# Reading a nanobody interface on a GLPGLI family protein

The most distinctive feature of this site is an aspartate that directly follows three tyrosines in a row on an exposed strand. It puts negative charge right beside a broad aromatic surface, so a binder here has to satisfy both. The target is a GLPGLI family protein from Flavobacteriaceae, and the binder is a nanobody. All structures here are models, and every shift in binding is a computed estimate, not a laboratory result. Residues are numbered sequentially along each chain.

Target sequence: MKYLFSLATILLTMNILSAQDSIKTYKIESRTFEIEKKYQVNEISIKSNSTYINTLYKVYEKSQIANYKNLTPSIKENGTFRKKGDFYFLKPYNQNFEMGCYKITAKKMVYYYDWHDKIKKGAIFRRIKQ

Starting nanobody: QVQLQESGGGLVQAGGSLRLSCAASGNKPPIIFSGWYRQAPGKERELVAGITSFRSTYYADSVKGRFTISRDNAKNTVYLQMNSLKPEDTAVYYCAVVTTGRWSPAGYETYWGQGTQVTVSS

In silico complex, binder last:
């Protein structure tokens, strides 16, 4: 029983930690023109296990802009993604269909949409430190 | 705002076919998903078939091989071709369209049609 805390246990723990190594977070901020909404912040975190978290914060008070992560998200969506060619397709766990199409680089995550059978570039998310 | 108009429902014998249409009009932000849901009495609304803006399709297991979804962008219309209909397909069928703002799917809006009855007699 004492040997269960040996090198084998430590090596297993280290391997588990190294397998959880990569989260990349991308952010876009925008103003709103809706009554009582001033700003919104959208973060998308991409994980190496092919999952994502998409979080939307609505910021009603100017004093909260620097600390928007302390706010309760208005939307928090978890799911999986798959890659096809250069595109990533995000599928929420609670939906039977993919809801977003993106190109993802080390520095940015670019939303793409279909407009009259043409692929159009949309919102550009910038990488931030997690 | 997006307005949706369904058509093509009705009464049909088992083994028959129907084609549902959903025409979208109004001020339309980018559409990322169009689909058909159904609700039978005493049951929850379920997704039957859907198509994304990048033409990925989705079908409920109960309709695979019998139902086909398609899209005509020139007419802003989504179709559901329903073949080999069964009494179990009897339901109100609802068109749904999911739009986004220009920023991400996290800010999406869902618009619904009023529903069209499909009744399949044995």
């Amino acid at each position: 029983m004492k040997y269960l805390f040996s090198l084998a246990t430590i090596l297993l723990t280290m391997n588990i930690l190294s397998a959880q190594d990569s989260i990349k977070t991308y952010k876009i901020e925008s103003r709103t023109f809706e009554i009582e909404k001033k700003y919104q912040v959208n973060e998308i975190s991409i994980k190496s296990n092919s999952t994502y978290i998409n979080t939307l914060y609505k910021v009603y008070e100017k004093s909260q802009i620097a600390n928007y992560k302390n706010l309760t998200p208005s939307i928090k969506e978890n799911g999986t993604f798959r890659k096809k060619g250069d595109f990533y397709f995000l599928k929420p766990y609670n939906q039977n269909f993919e809801m977003g199409c993106y190109k993802i680089t080390a520095k940015k995550m670019v939303y793409y949409y279909d407009w009259h059978d043409k692929i159009k570039k949309g919102a550009i998310f910038r990488r931030i430190k997690q | 705002q997006v307005q949706l108009q369904e058509s093509g429902g009705g009464l049909v014998q088992a083994g028959g076919s129907l084609r549902l249409s959903c025409a979208a009009s109004g001020n339309k932000p980018p559409i990322i998903f169009s689909g058909w849901y159904r609700q039978a009495p005493g049951k929850e609304r379920e997704l039957v078939a859907g198509i994304t803006s990048f033409r990925s399709t989705y079908y409920a297991d109960s309709v695979k091989g019998r139902f086909t979804i398609s899209r005509d962008n020139a007419k802003n219309t989504v179709y559901l071709q329903m073949n080999s209909l069964k009494p179990e397909d009897t339901a109100v069928y609802y068109c749904a369209v999911v739009t986004t703002g220009r920023w991400s799917p996290a800010g999406y809006e869902t618009y619904w049609g009023q529903g069209t009855q499909v009744t399949v007699s044995s």

The tyrosines are Y111, Y112 and Y113, and the aspartate is D114. In the starting model, the binder's F54, in CDR2, sits among F89, C101, Y112, Y113 and I119 of the target. Around it, binder R71 forms a salt bridge with D114, while R55 and N73 reach D117. CDR1 and CDR3 cover the neighboring surface around F97, M99, Y102 and Y111.

## CDR2 beside the aspartates

The first mutant carries R55H, in CDR2. It is predicted to be harmless, with computed binding about level, and the working design stays as it is. R55 makes a salt bridge with target D117, whereas H55 has no lasting contact with the target. One possible reason is that N73 of the binder still holds D117 by a hydrogen bond.

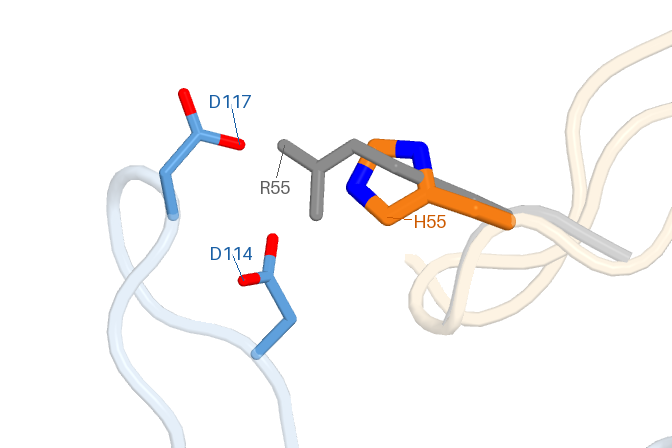
Close-up of R55H near target residues D114 and D117, with the old side chain in gray, the new one in orange and the target in blue. The close-ups each come from a single predicted structure, whose polar contacts are dashed; some don't hold up in repeat predictions, and the text doesn't count them.

The next mutant joins S53G, in CDR2, with R102P, in CDR3. Computed binding goes up, and both mutations enter the working design. S53 rests against target D114, and G53 largely gives up that contact. R102 has only marginal contact with Y111 and G122, while P102 sits against Y113 and its backbone hydrogen-bonds with the backbone of A123. The new contacts at 102 may outweigh the one lost at 53, but the two mutations are not tested apart.

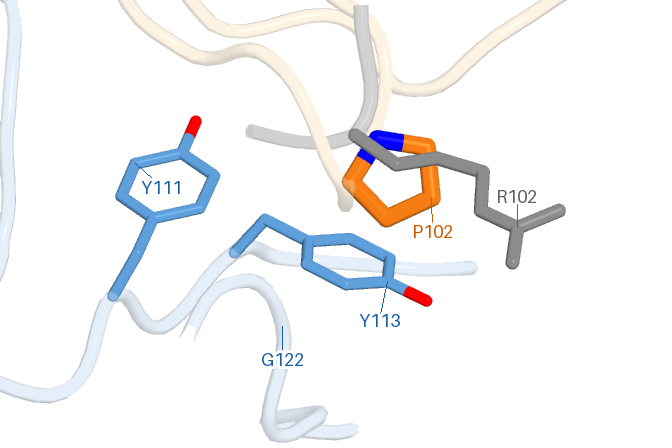
Close-up of R102P near target residues Y111, Y113 and G122.

## The far end of CDR3, by E77 and L56

Y108R changes a CDR3 residue that lies against target M99. The calculation disfavors it, and Y108 stays. R108 keeps the M99 contact and adds a salt bridge with E77, and binder W103 moves against the binder's own neighbor across the interface, target F33? No such contact is needed to see the point: the added charge pairing does not, in this setting, seem to repay the loss of the aromatic ring.

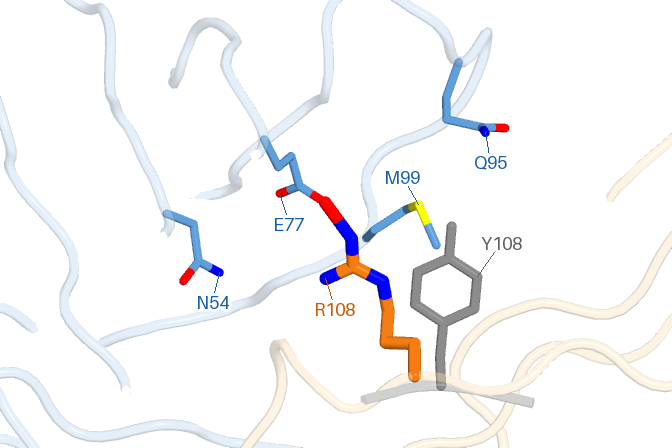

Close-up of Y108R near target residues N54, E77, Q95 and M99.G107L replaces a CDR3 glycine near the target's strand residue I75. It is strongly favored by the calculation, with a large rise in predicted affinity, and L107 joins the working design. G107 has almost no contact, only a marginal one with I75, while L107 settles against L56. Binder S56 also gains a hydrogen bond to R82. A likely reason is that a nonpolar side chain now covers a nonpolar patch that glycine leaves open.



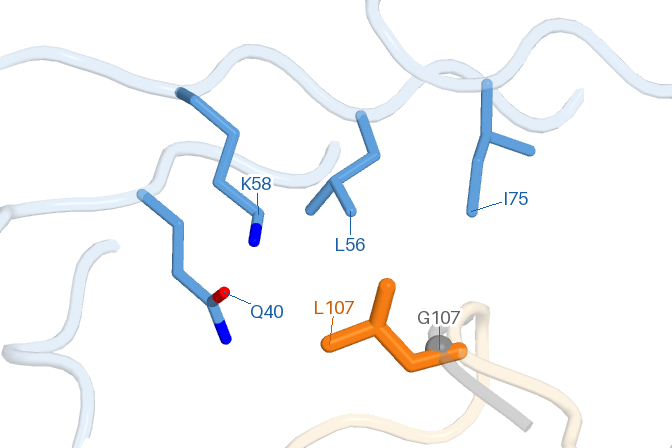
Close-up of G107L near target residues Q40, L56, K58 and I75.

## The aromatic strand and the loop around F97

This mutant pairs F54Y, in CDR2, with L107F, in CDR3. Computed binding goes down sharply, so F54 and L107 remain. Y54 keeps its contacts with F89, C101, Y113 and I119, but trades packing against Y112 for a hydrogen bond to that residue's backbone. F107 still meets L56 and adds Q40. Elsewhere, W103 loses G122, and P105 loses A123 and F125. The added hydroxyl may suit this mostly nonpolar pocket poorly, though the larger ring at 107 could equally be to blame.

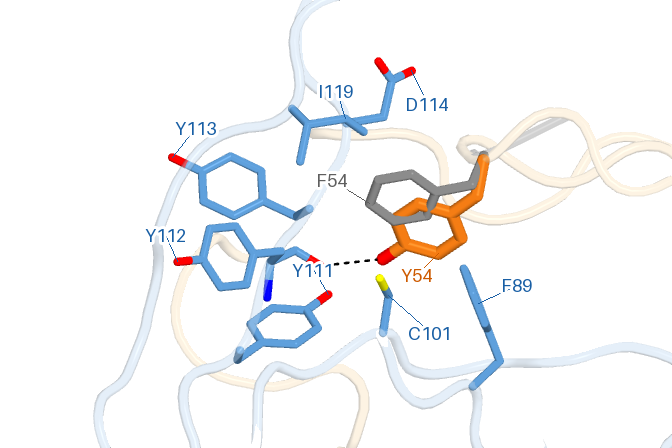
Close-up of F54Y near target residues F89, C101, Y111, Y112, Y113, D114 and I119.

F33N, in CDR1, comes together with G53D, in CDR2. The pair is predicted to be very harmful, and neither mutation is kept. F33 lies against target F97, and N33 still does, but without an aromatic ring. D53 hydrogen-bonds to the backbone of D114 and sits against it, while R55 gains a salt bridge with D114 and Y58 loses N96. Placing one acid beside another is a plausible cost, but the loss at 33 cannot be separated from it.

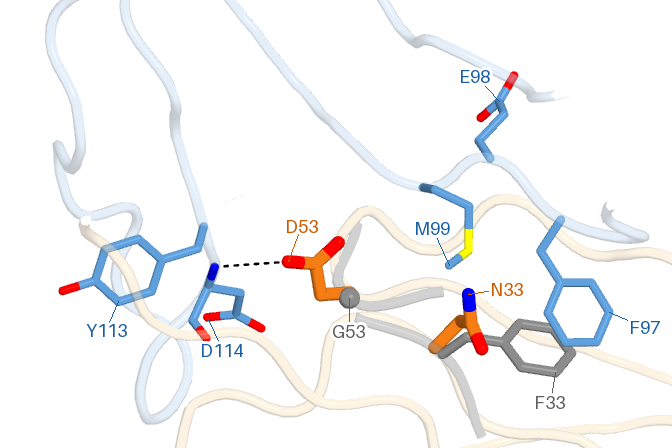
Close-up of F33N and G53D near target residues F97, E98, M99, Y113 and D114.

Next come Y58N, in CDR2, and Y108F, in CDR3. Predicted affinity falls by a large margin, and both tyrosines stay. Y58 lies against N96 and F97 and hydrogen-bonds to the backbone of E98, whereas N58 keeps only a faint contact with N96. F108 holds the same M99 contact as Y108. The hydrogen bond from S56 to R82 is lost too. The smaller side chain at 58 probably matters, though the share of each mutation is unknown.

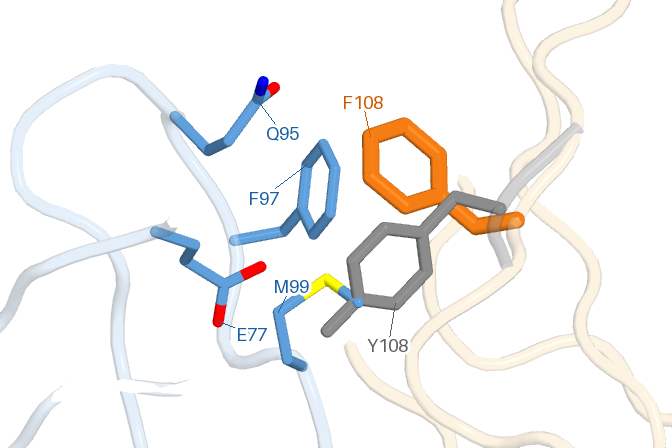
Close-up of Y108F near target residues E77, Q95, F97 and M99.

A triple mutant combines T52Q, in CDR2, with V98I and P105M, both in CDR3. The calculation strongly disfavors it, and the working design is unchanged. Q52 gains contact with F97 and E98, including a hydrogen bond to the backbone of E98, and I98 gains contact with F97 and M99. P105, however, lies against Y111, A123 and F125, and M105 holds none of them steadily. Losing that nonpolar contact is the likeliest cost, although the three mutations are not isolated.

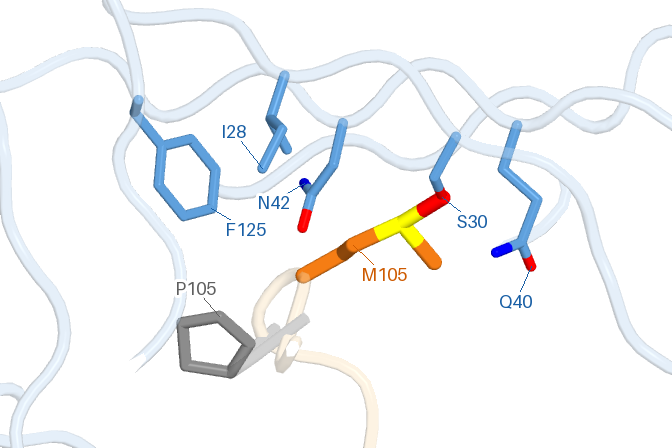
Close-up of P105M near target residues I28, S30, Q40, N42 and F125, with the old binder laid onto the new pose.

## The middle of CDR3, over the strands

A106L changes a CDR3 alanine next to position 107. Computed binding goes up, and L106 is carried forward. A106 only grazes N42, N54, L56 and I75, while L106 makes firm contact with N54, T55, L56, I75 and E77. P105 loses A123 in exchange. The larger nonpolar side chain probably covers more of L56 and I75.

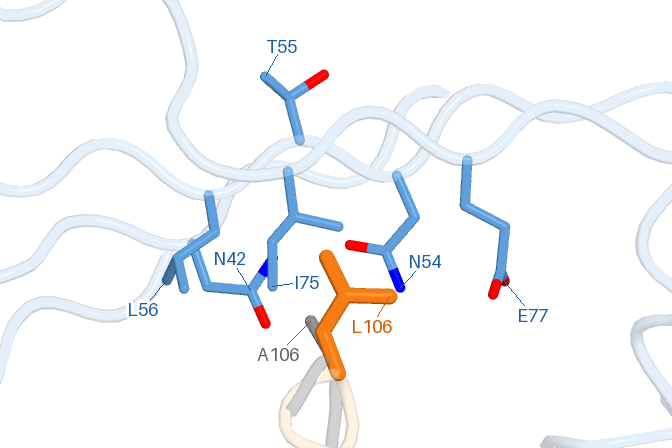
Close-up of A106L near target residues N42, N54, T55, L56, I75 and E77.

T100V alters a CDR3 residue beside target Y111. It is predicted to be very harmful, so T100 stays. T100 has little contact with Y111, and V100 sits firmly against it. Meanwhile W103 loses G122 and A123, and the hydrogen bond from S104 moves from Q40 to N42. These changes do not clearly explain so large a drop.

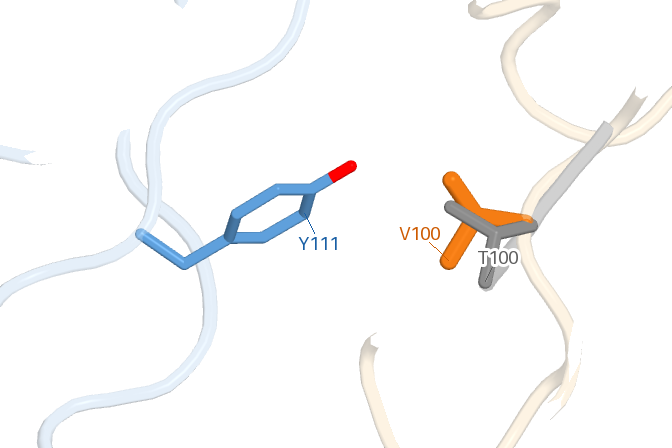
Close-up of T100V near target residue Y111.

T100V plus Y108R tests the valine alongside an arginine at 108. Predicted affinity falls far below that of the working design, which is kept. V100 again lies against Y111. Y108 has a hydrogen bond to E77 and contact with M99, and R108 turns the former into a salt bridge while keeping the latter. W103 touches target F33, as it also does when Y108R is made alone, but loses G122. P102 loses both Y113 and its backbone pairing with A123, which may be part of the cost.

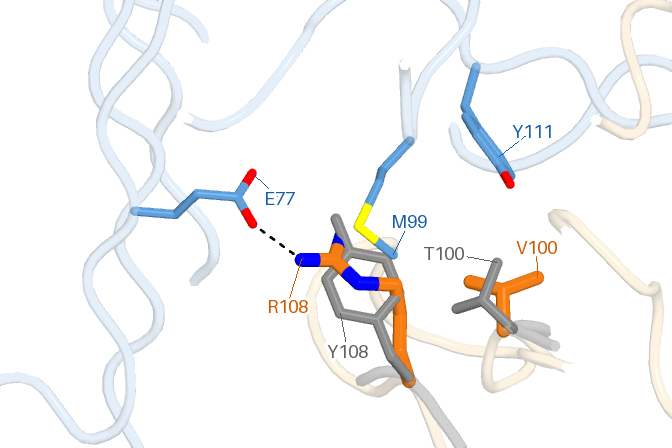
Close-up of Y108R and T100V near target residues E77, M99 and Y111.

G101V and L107G, both in CDR3, are made together. Computed binding is about level, and the working design keeps G101 and L107. G101 has only slight contact with Y111, and V101 has none that lasts. G107 gives up the contact that L107 makes with L56, while T100 gains a hydrogen bond to Y111 and P105 regains A123. L106 may now cover enough of L56 to soften the loss, but an offsetting effect from V101 is also possible.

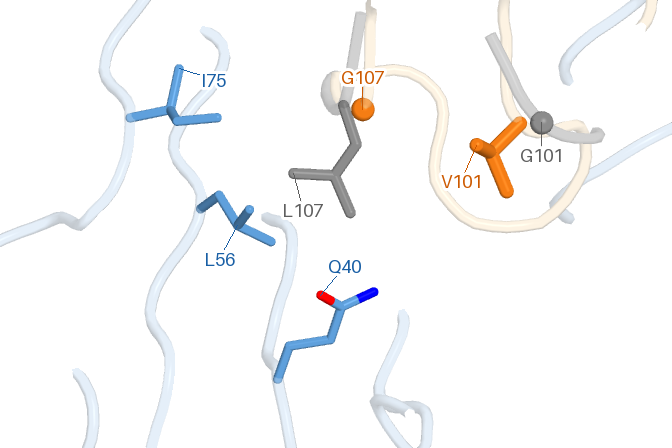
Close-up of L107G and G101V near target residues Q40, L56 and I75.

S56T, in CDR2, is joined with Y108R, in CDR3. The calculation disfavors the pair, and neither mutation is kept. T56 has the same light contact with R82 and E98 as S56. R108 again exchanges a hydrogen bond with E77 for a salt bridge and stays against M99. W103 loses G122, and P105 trades F125 for M99. As before, the salt bridge alone does not appear to make up for losing tyrosine.

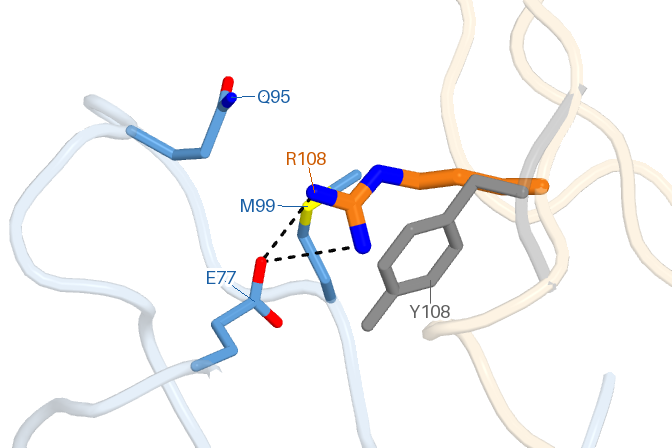
Close-up of Y108R near target residues E77, Q95 and M99.

T100V, G101T and Y108R form a triple mutant within CDR3. Computed binding goes up, and all three mutations enter the working design. V100 sits against Y111, R108 pairs with E77 and stays by M99, and T101 has no lasting contact with the target. P105 gains A123, while W103 loses G122 and A123. Only G101T separates this mutant from the earlier T100V plus Y108R, so the threonine makes the difference in that setting. Its own contacts do not show why.

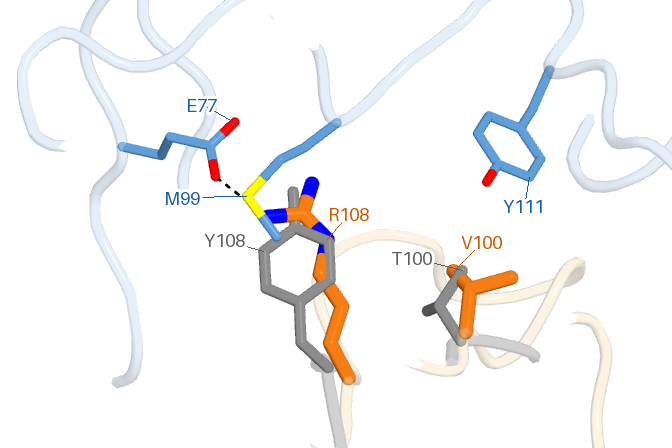
Close-up of Y108R and T100V near target residues E77, M99 and Y111.

Y58K, in CDR2, is combined with L106F and L107N, in CDR3. The trio is predicted to be harmful, and the working design stands. K58 has less contact with N96 than Y58 does. F106 keeps N54 and E77 but loses T55, L56 and I75, and N107 only brushes Q40 and L56. Weaker nonpolar cover over L56 is a reasonable explanation, with the share of each mutation unresolved.

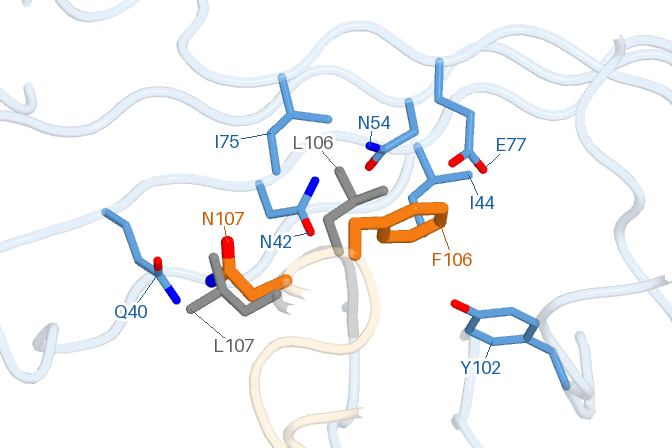
Close-up of L106F and L107N near target residues Q40, N42, I44, N54, I75, E77 and Y102.

## CDR1 against M99

I32F enlarges a CDR1 residue that lies against target M99. Computed binding goes down, and I32 stays. F32 keeps M99 and adds E98 and G100, and R108 gains a hydrogen bond to the backbone of M99. The contacts therefore grow while the prediction worsens, and they do not explain why.

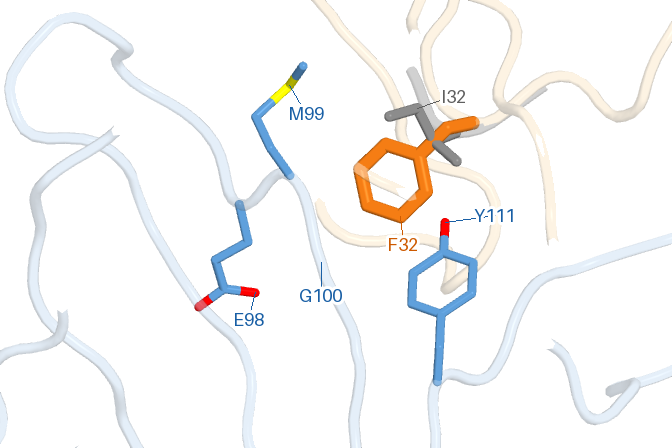
Close-up of I32F near target residues E98, M99, G100 and Y111.

## The design that emerges

The best design overall is the T100V, G101T and Y108R mutant, which also carries S53G, R102P, G107L and A106L. Its predicted affinity is far above that of the starting nanobody, and its modelled interface is a confident one.

Final nanobody: QVQLQESGGGLVQAGGSLRLSCAASGNKPPIIFSGWYRQAPGKERELVAGITGFRSTYYADSVKGRFTISRDNAKNTVYLQMNSLKPEDTAVYYCAVVTVTPWSPLLRETYWGQGTQVTVSS

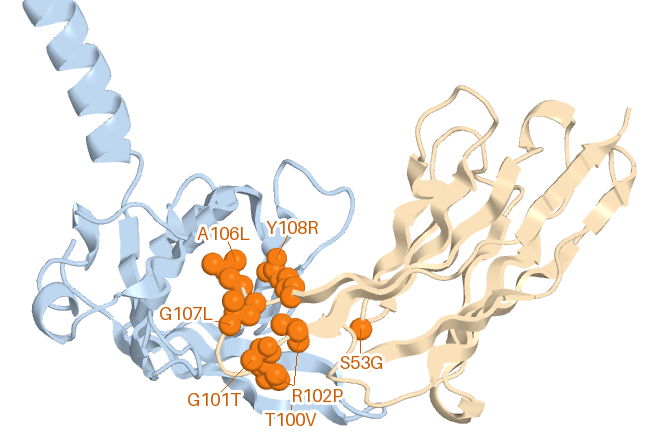
The whole final complex, with the target in pale blue, the binder in pale orange and the side chains that differ from the start as orange spheres.

## What this target wants from a binder

The predictions favor nonpolar cover from CDR3 over L56 and I75. Leucine at 107 and leucine at 106 each help when introduced alone. Phenylalanine or asparagine at 107, and phenylalanine at 106, appear only in mutants that do worse, always with other mutations. Once L106 is present, L107 may matter less, since L107G with G101V is about neutral.

An aromatic side chain at 54 suits the pocket formed by F89, C101, Y112, Y113 and I119, and phenylalanine looks safer than tyrosine there. Aromatic residues at 33 and 58 and proline at 105 also look worth keeping, though every replacement tried there comes with others. At 32, isoleucine is favored over phenylalanine.

Near D114 and D117, basic and hydrogen-bonding side chains fit the charge, with R71 and N73 in place throughout. R55 seems less critical, because histidine is tolerated. An added acid at 53 is best avoided, although its effect is not isolated.

Positions 100, 101 and 108 should be treated as a set. Valine at 100 is harmful alone, and arginine at 108 is harmful alone, yet both are favored once threonine occupies 101. The wider lesson is that an extra contact or salt bridge is not by itself a sign of better predicted binding.